# A minibinder interface with an HK97 gp10 family protein

The target was an HK97 gp10 family phage protein from Chromatiaceae.

Target sequence: MIGQTTDETFDWGLDDSDQADDANPLAAVEPVCLRLLNQLHAEAVQLATRFMESMLQAREAHPYKERGSIGVRVRRSSAARAAPGVFLIEWFRVRGQRRTDYIPRGAGHRYSLRAFGRIEPWERALIEIYEPRFAEIRVLLHQIGILRRQARHLSDALGRWEGD

Starting binder: SKKAILDVVDLIMELAGVVQSPEAVEITDELEGVVKRGELTVAKIHEFRDRVLEAVKGIYGKVTERLFERLFERLEEAYRESQ

All structures and binding outcomes described here were computed, and none was measured experimentally.

## Helix 1 and its surroundings

Trial 1 combined V18→L in binder helix 1, E32→D in helix 2 and R70→K in helix 4, and predicted binding was greatly improved. Leucine kept valine's contacts with target M55 and V94 and also reached M52 and R59, plausibly filling this largely nonpolar site better. The shorter D32 gave up a salt bridge to target R98, while K70 replaced a hydrogen bond to the backbone of target E60 with a salt bridge. No substitution could be credited alone, and all three entered the baseline, the best design so far.

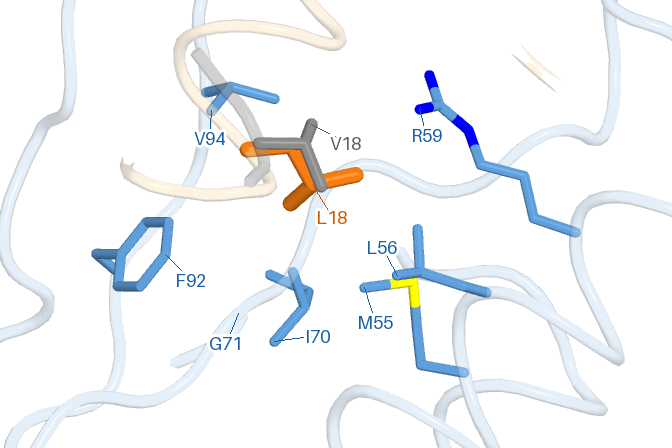
V18→L near target M55, R59 and V94, with the old side chain gray, the new one orange and target residues blue. The close-ups each come from a single predicted structure, whose polar contacts are dashed; only those that persist from model to model count as bonds in the text.

In trial 2, L11→E, Q20→E and V25→I together left predicted binding essentially unchanged. Position 11 still lay against target Y64 and R67. In the loop after helix 1, E20 traded a hydrogen bond to the backbone of target V72 for a salt bridge with R73, while position 25 lost its contact with target R98. Gains and losses may have cancelled, and the baseline was retained.

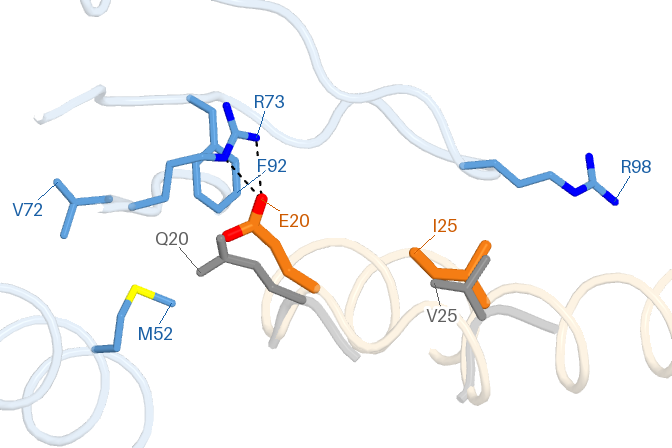
Q20→E and V25→I with target V72, R73, F92 and R98.

Trial 3, E14→K in helix 1, was strongly disfavored by the calculation. The glutamate had formed salt bridges with target R59 and R67. The lysine variant could not be placed reliably, probably because a positive charge now faced two arginines.

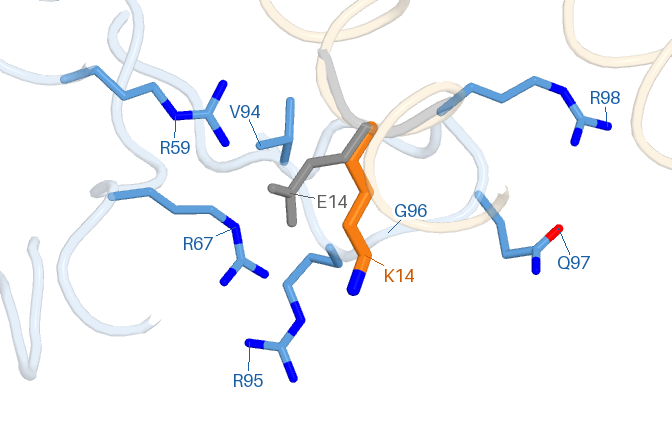
E14→K, laid onto the baseline pose, near target R59, R67 and V94.

## Charged contacts and the tyrosine loop

R66→M in helix 4, tested in trial 4, was predicted to weaken binding greatly. Methionine is long and flexible but could not reproduce arginine's salt bridge to target E60, and no dependable bound arrangement emerged.

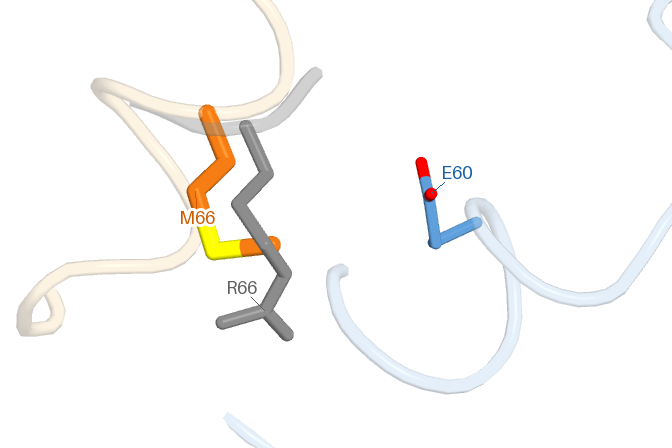
R66→M beside target E60.

With E14→N in trial 5, predicted binding was sharply reduced. Asparagine hydrogen-bonded to target R59, but the salt bridges disappeared, as did the contacts of binder L11 with target R67 and binder L71 with target Y64. Together with the lysine result, this suggested that the site needed a negative charge with sufficient reach.

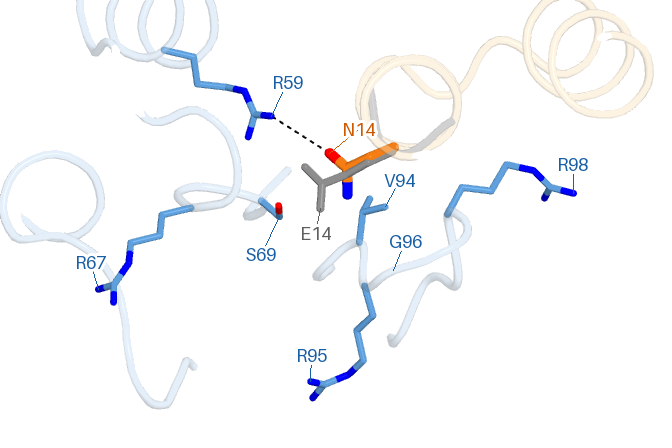
E14→N among target R59, R67 and V94.

Trial 6 introduced K70→H in helix 4, which was predicted to be very harmful. Lysine had paired with target E60, whereas the histidine variant had no well-defined binding mode. A shorter, mostly neutral ring may have lost that attraction or fitted poorly.

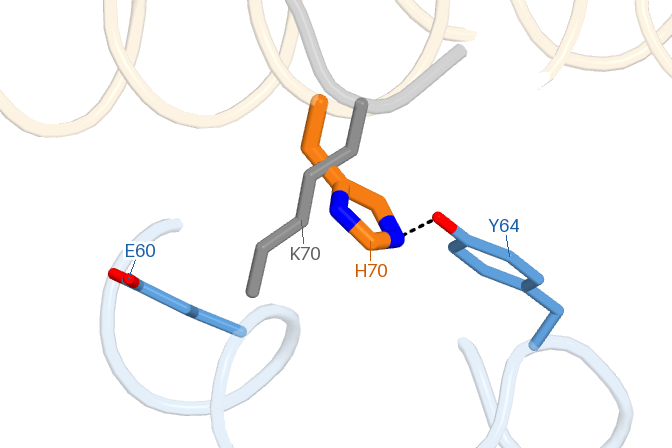
K70→H with target E60 and Y64.

Y60→H, in the loop before helix 4, was heavily disfavored by the calculation in trial 7. Tyrosine had rested across T49, M52, E53 and L56 on a target helix. The variant's placement was uncertain, and its smaller, more polar ring probably covered this surface less well. The baseline remained the design from trial 1.

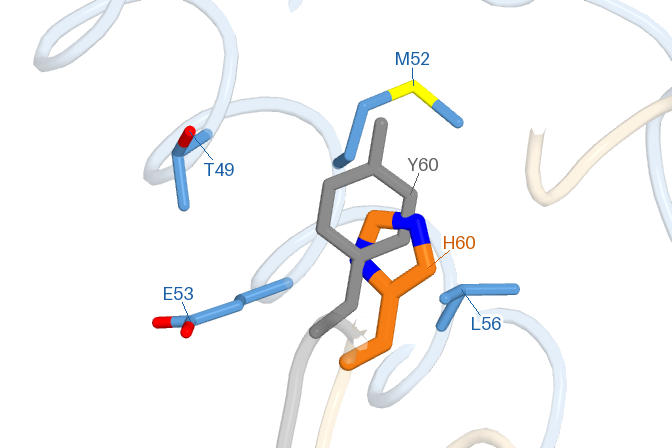
Y60→H, superimposed on the baseline pose, with target T49, M52, E53 and L56.

## The target loops bearing Y64 and R98

In trial 8, L11→Q in helix 1 was predicted to strengthen binding and joined the baseline. Leucine had touched target Y64 and R67, while glutamine kept only Y64, and binder K70 lost its salt bridge to target E60. These contacts did not explain the gain, although an amide may have suited the polar surroundings.

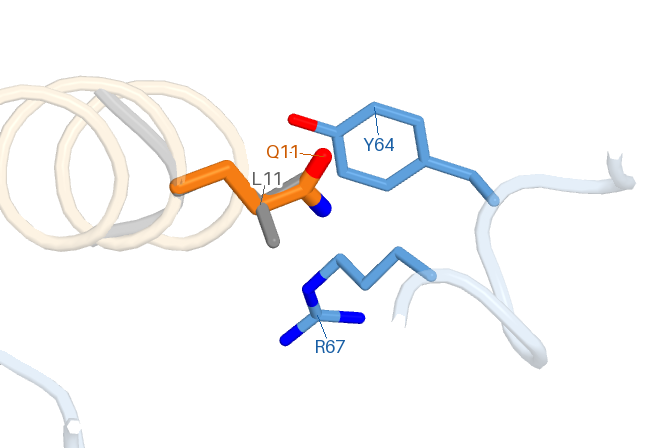
L11→Q next to target Y64 and R67.

Trial 9 made R74→I in helix 4, and predicted binding was reduced. Arginine had leaned against target Y64, but isoleucine found no lasting partner, presumably for lack of reach. A new contact between binder Q11 and target R67 did not compensate.

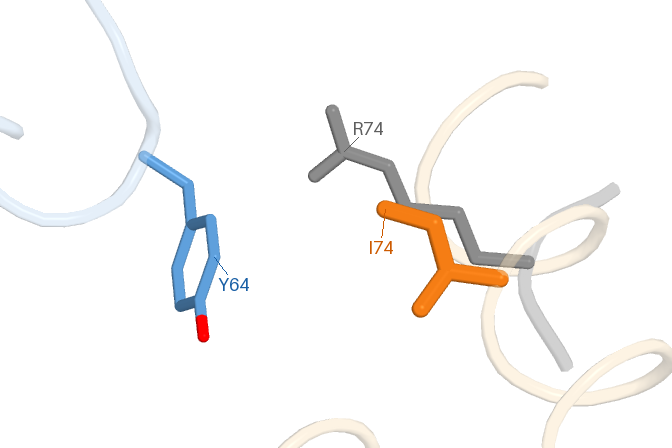
R74→I near target Y64.

V25→I in helix 2, made alone in trial 10, was predicted to be very harmful. Valine had no persistent target contact in this baseline; isoleucine reached target R98, while binder V63 lost contact with target E60. The extra bulk may have shifted the binder, but the contacts did not account for so large a penalty. Its tolerance in trial 2 suggested a dependence on the surrounding sequence.

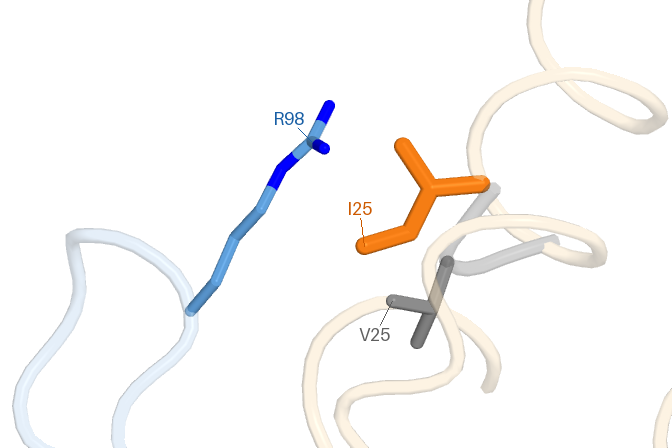
V25→I beside target R98.

## Along the target helix

Trial 11 tested Y60→V, and predicted binding was greatly reduced. Tyrosine had covered target T49, M52 and L56, and with valine no reliable complex was obtained. As histidine had also fared poorly, neither a small ring nor a small hydrophobic group appeared to replace tyrosine's broad face.

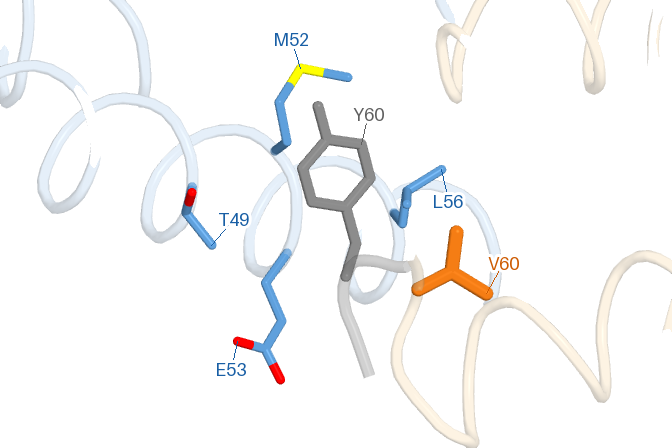
Y60→V, overlaid on the baseline pose, with target T49, M52, E53 and L56.

K70→N in trial 12 was predicted to be harmless, though it brought no clear gain and was not kept. Lysine by then only grazed target E60, so little was lost when asparagine made no stable contact. Histidine had been tried while the salt bridge was present, which might explain the contrast, as might its bulkier shape.

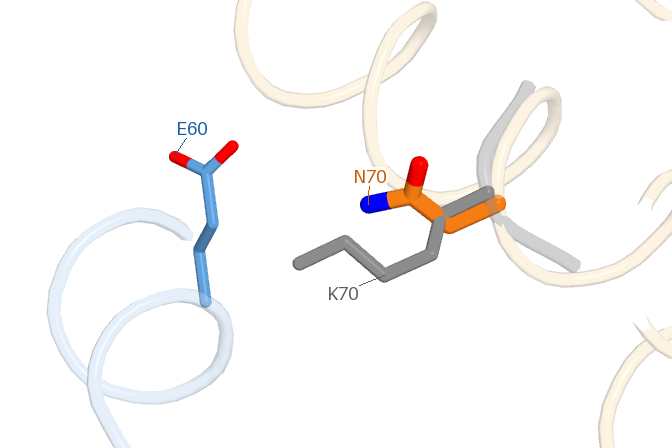
K70→N near target E60.

In trial 13, R66→A was disfavored by the calculation. Alanine removed the salt bridge to target E60, and contacts of binder M13 with target R98 and binder V63 with target E60 also vanished. Both neutral replacements thus pointed to a role for arginine's charge.

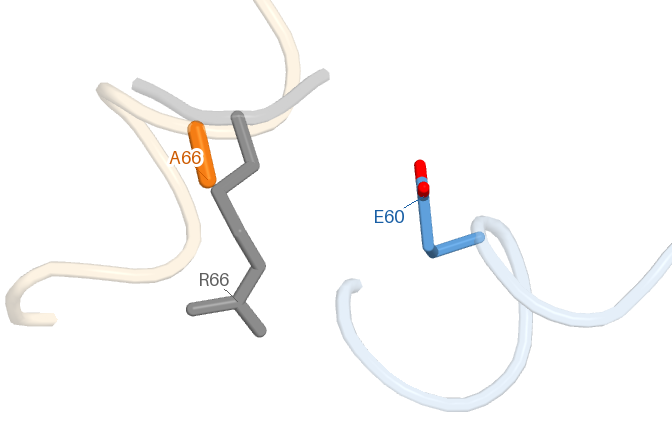
R66→A with target E60.

L18→M, the substitution of trial 14, was predicted to weaken binding severely. Leucine had nestled among target M52, M55, R59 and V94, but the methionine variant could not be positioned with confidence. Since both residues are hydrophobic, leucine's branched shape probably mattered. The baseline from trial 8 stood.

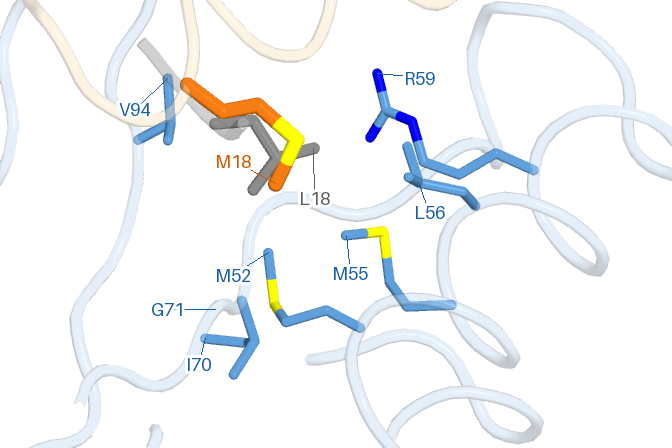
L18→M amid target M52, M55, R59 and V94.

## The target segment from F92 to T100

Trial 15, D29→N in helix 2, left predicted binding about the same and was not carried forward. In this baseline the aspartate touched target R98 without a salt bridge. Asparagine lost that contact, which had apparently contributed little.

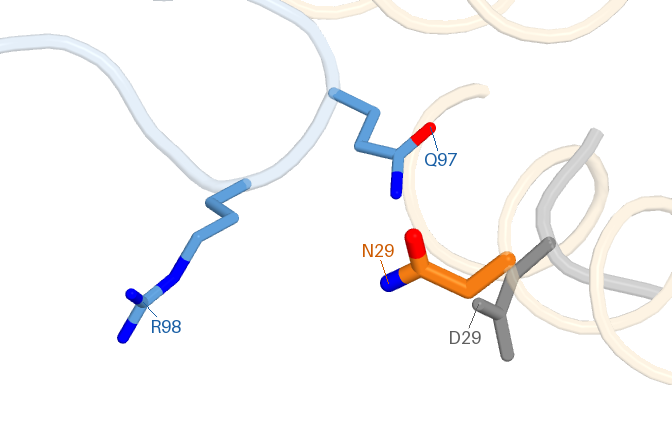
D29→N near target Q97 and R98.

G17→L in helix 1, tested in trial 16, was predicted to be helpful and was kept. Glycine had only brushed target F92 and V94, whereas leucine lay against V94, R98, R99 and T100. It probably filled vacant space lined by valine, threonine and the aliphatic stems of the arginines, and may also have steadied the helix. Binder E14 gained a hydrogen bond to target Y64 and binder L15 met target R59, although binder L18 lost touch with target M52.

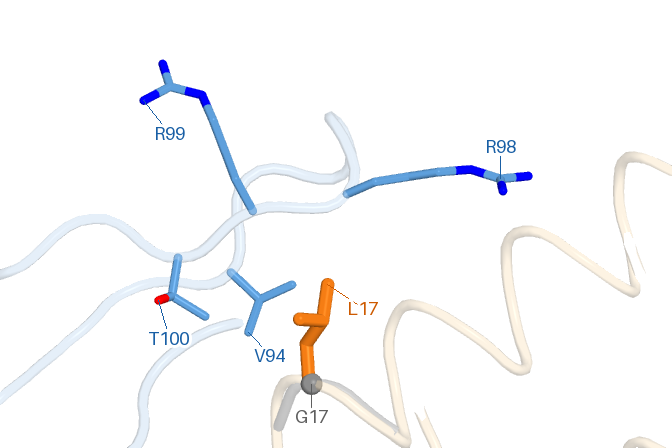
G17→L with target V94, R98, R99 and T100.

## The interface as a whole

The best design carried L11→Q, G17→L, V18→L, E32→D and R70→K. Its interface was modelled with confidence, and its predicted binding was greatly improved over the start.

Final sequence: SKKAILDVVDQIMELALLVQSPEAVEITDELDGVVKRGELTVAKIHEFRDRVLEAVKGIYGKVTERLFEKLFERLEEAYRESQ

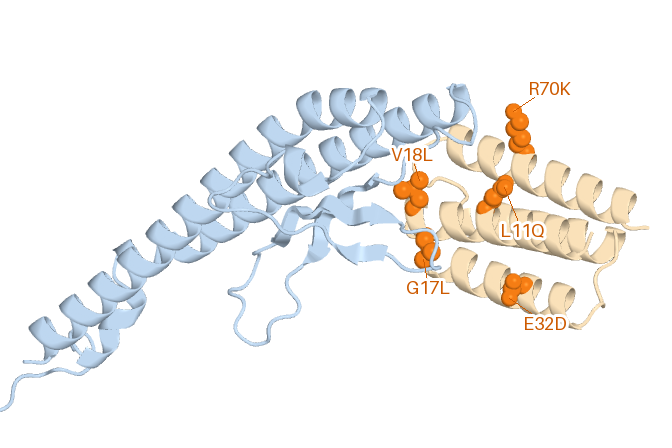
The final complex, with the target pale blue, the binder pale orange and side chains that differ from the start as orange spheres.

On binder helix 1, the predictions favored glutamate at 14 to pair with target R59 and R67, leucines at 17 and 18 around target V94, and glutamine over leucine at 11. Along the target helix they favored the broad ring of binder Y60 and the positive charge of binder R66 opposite target E60. Binder V19, V63 and L67 supplied nonpolar contacts with target L56 but were never varied. Arginine was preferred to isoleucine at binder position 74, while positions 29 and 70 accepted asparagine when they held no salt bridge.

The changes to avoid in the binder, according to the predictions, were neutralizing or reversing the charge at 14, removing it at 66, shrinking the side chain at 60, and introducing methionine at 18, histidine at 70 or isoleucine on its own at 25.